# Mutating a minibinder against a plant deaminase domain

The target was a CMP/dCMP-type deaminase domain-containing protein from Embryophyta.

Target sequence: MMSGENTIIDNENISSGPDPDHATVKFVASNDKDLKYLTQAVEEAYIGVECGDGGPFGAVIVRNNEIVVSCHNMVYKYKDPTAHAEIVAIREACKKLKEIKLSECEIYASCEPCPMCCGAIHLSRLKRLVYGAKAEAAVAIGFNSCIVNGVKGIELFNKSNLEIVKLDASIAEQVFHNTKEKLSL

Starting binder: DDQIILIIVLRTLERLKAEIEKGTKEREDAEDLLYRLKRIFDRVVKDPSVDKDYVKKTEKAIKEVEEALQ

Here is the predicted structure of the unmutated complex.
């Protein structure tokens, strides 16, 4: 790509596995569709920043390998500090499916969900969470709510049946670098 | 980087076209997304560093989505 070796489409630095920063949380292996949907969540993050809708965060909800919704942070557009990508996606998926439980659905978040969003993921009964960027990467550029008083939201799931994948794809953290100047800090 | 954004706009248009053809996207949502992608496109094409082949592909993708909505 123009400024780097890889395009967002051609990310070659992919791995999955346990996140050592979450030693008490049980992680599962990725599957062959996870990069596709995580990439779309990352692309949503870029669109949201470009439109002025919110911070660089995207989320996609999938059922049976079909996209139900593709969303991004709407905090600025909605003037709603709770309109994180995950919250918007859960609300839109429930509306579209006409359900209040998403137990057949998986969520793909460009970044590790904050404590609020983890609570919402739990309440919605989503069966599987895939995320890319670590919360620390978001905190490093000013999104402090991703970690509250040293507590990460993902720790909510240390005794949960929720399937969790940390997909170590460089594109997920690169969005923070590539949008930093537009975030006005 | 405007080239990264251009590629994202193109891919999003291609997905939007597929969703319209499958009937899996509400018309009003498709129209809103198209409008917003066109605004992003109009800004990024002013940057002379973007790849002109991608500009042409994106122009074509925009027309194809517009035709799918008619």
């Amino acid at each position: 790509m123009m400024s780097g070796e890889n395009t967002i489409i051609d990310n070659e630095n992919i791995s999955s596995g346990p996140d050592p920063d979450h030693a008490t949380v049980k992680f599962v292996a990725s599957n062959d569709k996870d990069l596709k949907y995580l990439t779309q969540a990352v692309e949503e993050a870029y669109i949201g920043v470009e439109c002025g809708d919110g911070g660089p965060f995207g989320a996609v909800i999938v059922r049976n390998n079909e996209i139900v919704v593709s969303c991004h942070n709407m905090v600025y557009k909605y003037k709603d500090p709770t309109a994180h990508a995950e919250i918007v996606a859960i609300r839109e998926a429930c509306k579209k499916l006409k359900e209040i439980k998403l137990s057949e659905c998986e969520i793909y978040a460009s970044c590790e969900p904050c404590p609020m969003c983890c609570g919402a993921i739990h309440l919605s009964r989503l069966k599987r969470l895939v995320y890319g960027a670590k919360a620390e990467a978001a905190v490093a550029i000013g999104f402090n709510s991703c970690i509250v008083n040293g507590v990460k939201g993902i720790e909510l799931f240390n005794k949960s049946n929720l399937e969790i994948v940390k997909l170590d794809a460089s594109i997920a953290e690169q969005v923070f670098h590539n949008t930093k100047e537009k975030l006005s800090l | 980087d405007d080239q990264i954004i251009l590629i994202i706009v193109l891919r999003t248009l291609e997905r939007l076209k597929a969703e319209i053809e499958k009937g899996t996207k509400e018309r009003e949502d498709a129209e809103d997304l198209l409008y917003r992608l066109k605004r992003i496109f109009d800004r990024v094409v002013k940057d002379p560093s973007v790849d002109k082949d991608y500009v042409k592909k994106t122009e074509k993708a925009i027309k194809e989505v517009e035709e799918a909505l008619q």

All the structures and binding outcomes here were predicted by computer rather than measured.

## Trial 1: D1Q, R11W, R15H, R36F

Following D1Q, R11W, R15H and R36F, the binder was predicted to bind far more weakly. In the starting design, R11 and R15 on binder helix 1 formed salt bridges with target E43, and R36 on helix 2 paired with target D53. Binder D1 had no steady partner.

The variant could not be placed reliably, so its contacts were unknown. Removing positive charge opposite acidic residues was a plausible cause. The starting design remained the current lead.

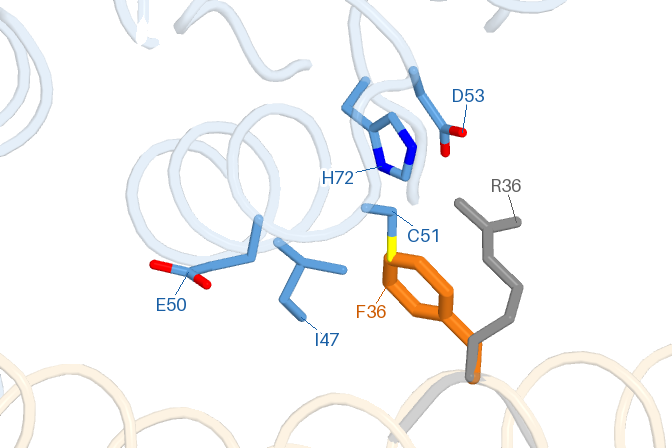
R36F, laid onto the earlier pose near target C51 and D53, with the old side chain gray, the new one orange and target residues blue. These views use one predicted model apiece and draw its polar contacts as dashes; the text goes by what most predictions agree on, which may be fewer bonds.

## Trial 2: I4A, R11N, L33R, R36K

For predicted binding, the combination of I4A, R11N, L33R and R36K was beneficial. On binder helix 2, L33 had made no lasting contact, whereas the longer, positively charged R33 reached target E44. Binder K36 still lay against target C51 and paired with D53.

On binder helix 1, N11 replaced the salt bridge to target E43 with a hydrogen bond, and A4 gave up contact with target Y46. The pose shifted as well. The new charge pair may have outweighed those losses, though no mutation was tested alone. This variant became the current lead.

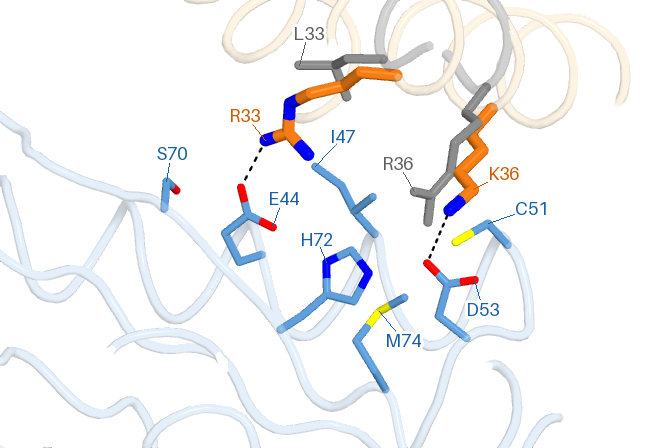
R36K and L33R beside target E44, C51 and D53.

## Trial 3: A4Y, I8Y, T24D

With A4Y, I8Y and T24D, predicted binding moved downward. Binder I8 had nestled against the target's I8, E43, Y46 and I47, but tyrosine kept only E43 and Y46. Binder Y4 found no steady partner, and loop residue D24 preserved the backbone hydrogen bond to target K96.

As the pose shifted, target I47 exchanged binder T12 for L37. Perhaps the large ring at position 8 hindered the seating of helix 1. The current lead was unchanged.

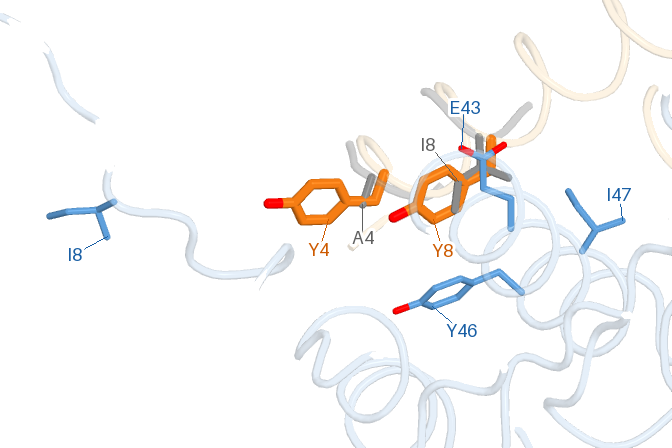
I8Y and A4Y with target I8, E43, Y46 and I47.

## Trial 4: D2N, A4I, R33L, K36R

Following D2N, A4I, R33L and K36R, the modelled complex was less stable. In a shifted pose, binder I4 regained target Y46, binder R36 kept the lysine's partners, and position 2 stayed free. Binder L33, however, lost the salt bridge to target E44.

Notice that this reversed three mutations from trial 2 while keeping N11, suggesting that asparagine alone did not explain that gain. None of the four was kept.

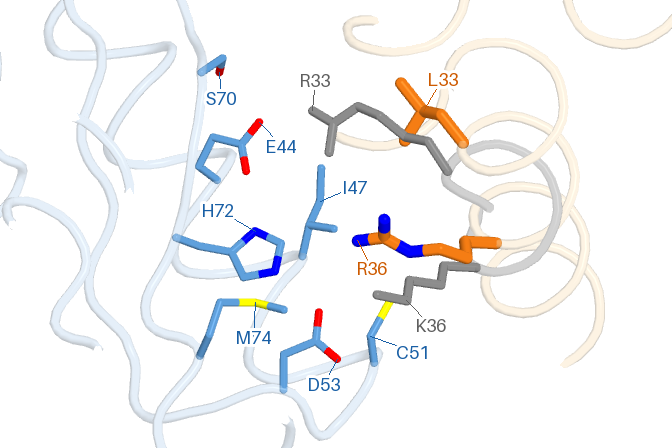
K36R and R33L near target E44, C51 and D53.

## Trial 5: I7S, N11S, R15S, R33H

As for I7S, N11S, R15S and R33H, the binder ended up with far worse predicted binding. In the current lead, binder I7 touched target T7, while binder N11, R15 and R33 engaged target Q40, E43 and E44 between them.

No dependable pose emerged. Serine is short and histidine is mostly uncharged at neutral pH, so the variant probably lacked the reach and charge for this acidic patch. It was set aside.

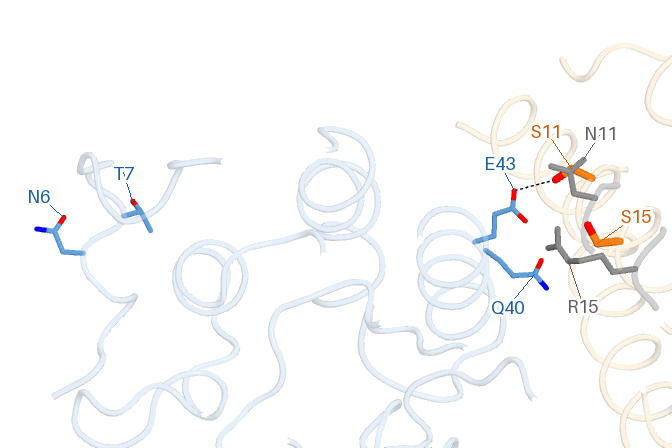
N11S and R15S with target N6, T7, Q40 and E43.

## Trial 6: I7T, L10I, R15M, Y54F

Per the model, I7T, L10I, R15M and Y54F probably lowered affinity. Binder M15 still rested against target Q40 but, being uncharged, could not keep the salt bridge to E43. Binder position 7 lost contact with target T7, and the pose moved. Binder positions 10 and 54 had no steady contact before or after.

The result hinted that position 15 needed charge as well as length. The current lead stood.

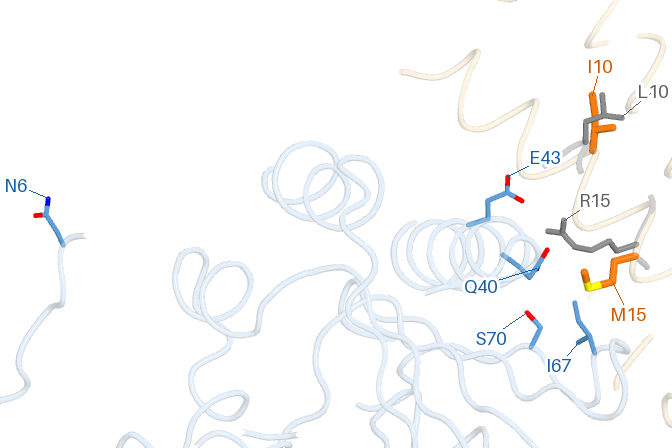
R15M and L10I shown with target Q40, E43 and I67.

## Trial 7: N11S, R33L, L37F

After N11S, R33L and L37F, the binder was expected to bind far more weakly. Binder N11 had hydrogen-bonded to target E43, R33 had paired with target E44, and L37 had just grazed target I47.

The variant's placement was too uncertain to read. Lost polar contacts, possibly compounded by a bulky ring on helix 2, offered a reasonable explanation. These mutations were dropped.

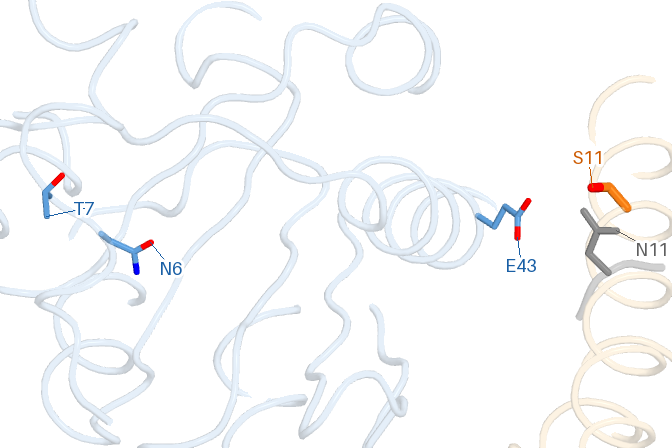
N11S beside target N6, T7 and E43.

## Trial 8: D2N, A4P, R39N

D2N, A4P and R39N were together beneficial for computed binding. None of these binder positions touched the target steadily, before or after, so the contacts did not explain the gain. Proline is often tolerated in a helix's first turn and might have shaped the start of helix 1, but that was conjecture. All three mutations entered the current lead.

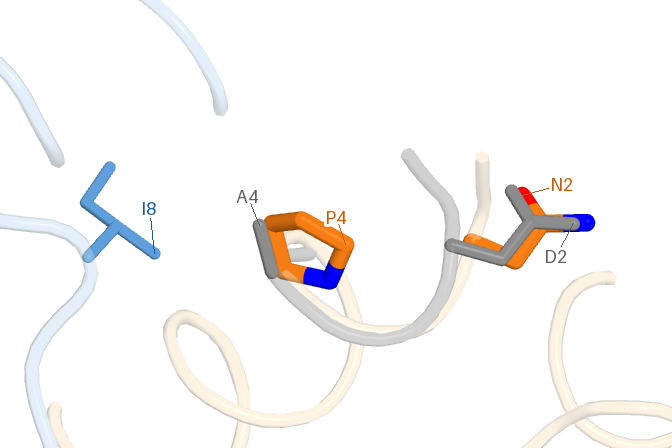
D2N and A4P with target I8.

## Trial 9: I5V, I8A, E14R, S49N

With I5V, I8A, E14R and S49N, the predicted direction of binding was upward. On binder helix 1, V5 retained target Y46 and E50, while A8 kept target E43 and released Y46 and I47. Binder positions 14 and 49 remained without steady partners.

Elsewhere, binder N2 gained a hydrogen bond to target K182, P4 settled against target Y46, and N11 pressed against target E43. Binder T24 lost its bond to target K96, and K36 its salt bridge to target D53. Smaller side chains may have let helix 1 fit more snugly, and E14R may have suited the acidic surface from a distance. This became the current lead.

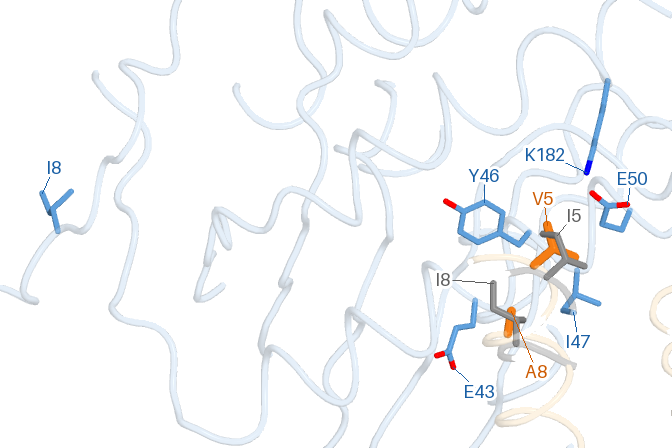
I8A and I5V among target E43, Y46, I47, E50 and K182.

## Trial 10: N2Y, T12V, R15S, R33K

Following N2Y, T12V, R15S and R33K, the complex was predicted to be less stable. Binder S15 kept a hydrogen bond to target Q40 but lost the salt bridge to E43. Binder Y2 bonded to target E50 instead of K182, and position 12 still only brushed the surface. Binder K33 retained target E44 and added a bond to the backbone of target S70.

Binder E19 and T24 also picked up target K96, while K36 traded target C51 for D53. The new contacts apparently did not repay the losses, and the current lead stayed.

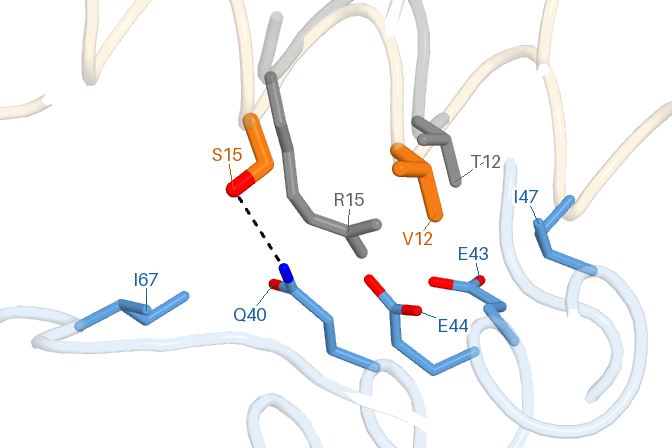
R15S and T12V near target Q40, E43, E44 and I47.

## Trial 11: D1S, E19Q, K25V, D53V

As for D1S, E19Q, K25V and D53V, predicted binding ended up about as before. Binder D1 had only skimmed target N178, and serine lost that touch. Binder positions 19, 25 and 53 made no steady contact in either design, which probably explained their tolerance. The mutations were not carried forward.

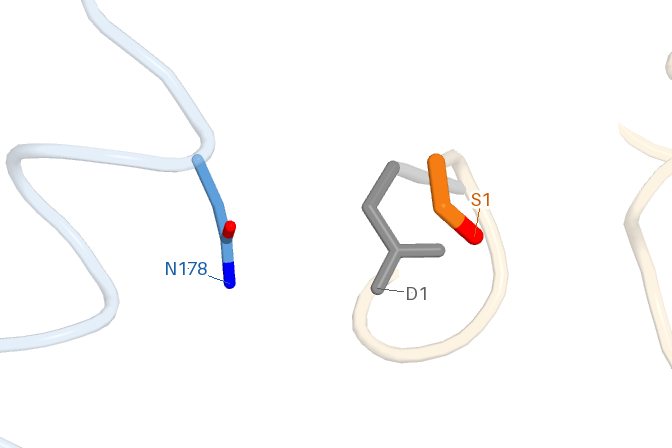
D1S beside target N178.

## Trial 12: A8H, N11Y, L37T

According to the model, A8H, N11Y and L37T probably lowered affinity by a large margin. Binder A8 and N11 had both sat against target E43, with N11 hydrogen-bonding to it, and binder L37 had leaned on target I47.

There was no trustworthy pose to inspect. The rings may have crowded target E43, while the smaller, polar threonine may have been a poor partner for target I47. The current lead was retained.

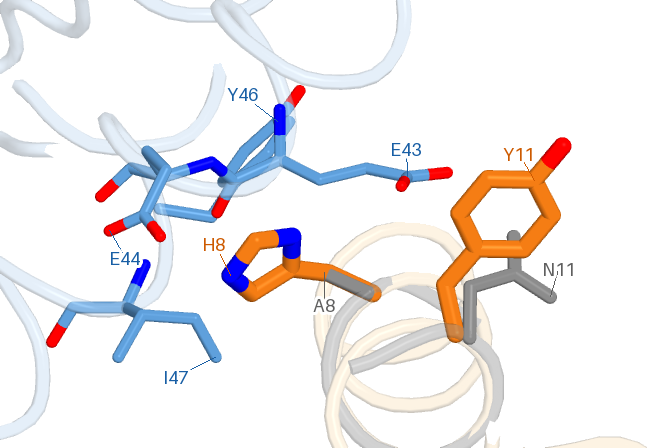
A8H and N11Y, laid onto the earlier pose, with target E43, E44, Y46 and I47.

## Trial 13: F41Y, K52Q, K56A, E59R

Following F41Y, K52Q, K56A and E59R, the binder was predicted to bind about as strongly as before. Position 41 lay on binder helix 2 and the others on helix 3. None engaged the target steadily with either side chain, so even the charge changes seemed to matter little. The current lead did not change.

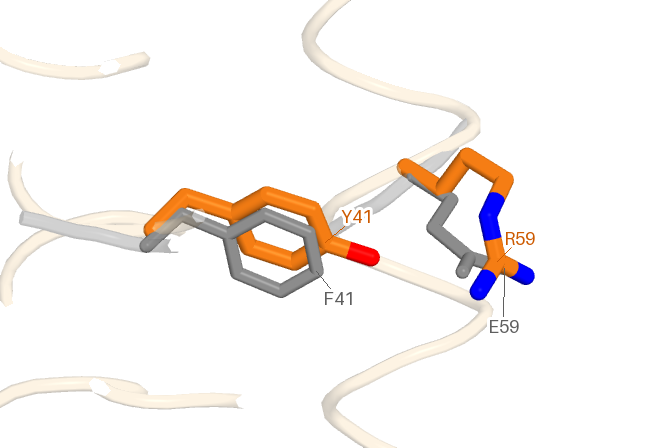
F41Y and E59R, with no target residue close enough to be drawn.

## Trial 14: I7N, K36Q, I40Y

For modelled binding, I7N, K36Q and I40Y were strongly detrimental. On binder helix 2, I40 had fitted against target I47 and E50, and K36 against target C51, albeit near the like-charged target K77. Binder I7 had lightly touched target E43.

The variant's binding position was unresolved. Tyrosine might have been too bulky at position 40, but its effect could not be separated from the others. The variant was discarded.

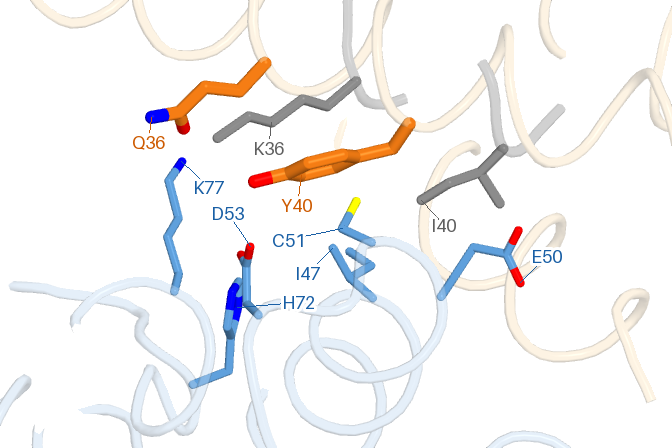
I40Y and K36Q with target I47, E50, C51 and K77.

## Trial 15: N2D, N11R, R33L, K36R

With N2D, N11R, R33L and K36R, computed binding went down. Binder D2 formed a salt bridge with target K182, R11 with target E43, and R36 with target D53, while binder I40 gained target C51.

Against that, binder D2 sat near the negative target E50, binder position 36 remained near the positive target K77, and L33 lost target E44. Where a salt bridge formed seemed to matter more than simply adding others. The current lead held.

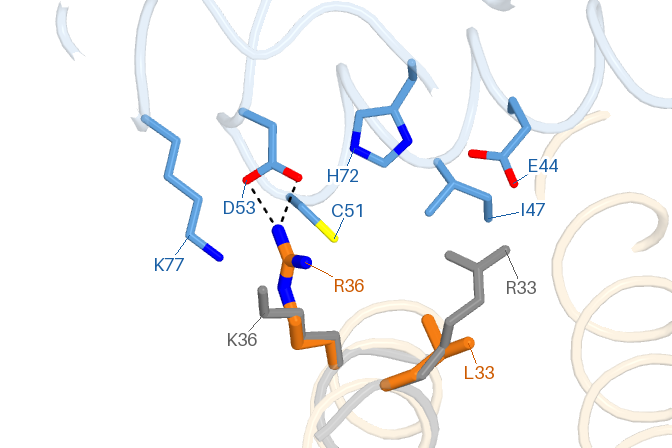
K36R and R33L near target E44, C51, D53 and K77.

## The final design and what the target favored

The best design came from trial 9 and was predicted to bind far better than the start. It carried D2N, I4P, I5V, I8A, R11N, E14R, L33R, R36K, R39N and S49N.

Final binder: DNQPVLIAVLNTLRRLKAEIEKGTKEREDAEDRLYKLKNIFDRVVKDPNVDKDYVKKTEKAIKEVEEALQ

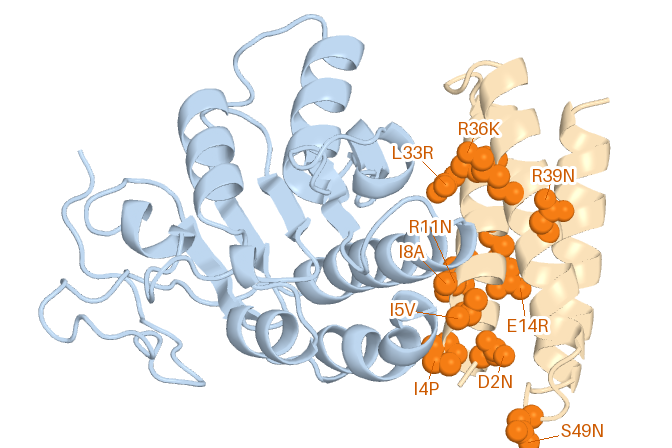
The whole final complex, with the target pale blue, the binder pale orange and side chains that differ from the start as orange spheres.

Because mutations came in groups, the preferences at individual positions remained inferences. The predictions favored long, positive binder side chains facing the target's glutamates, particularly R15 at target E43 and Q40, and R33 at target E44. Every variant that replaced either arginine fared worse. Binder K22 and R43 also paired with target E66 and E50, respectively, though neither was varied.

Along binder helix 1, the predictions favored compact residues: P4 and V5 against target Y46, A8 and a hydrogen-bonding N11 at target E43, and N2 bonding to target K182. On helix 2, they favored aliphatic L37 and I40 around target I47, with K36 lying against target C51.

The changes to avoid, by these predictions, were aromatic rings at binder positions 8, 11, 37 and 40, and the loss of positive charge at positions 15, 33 and 36.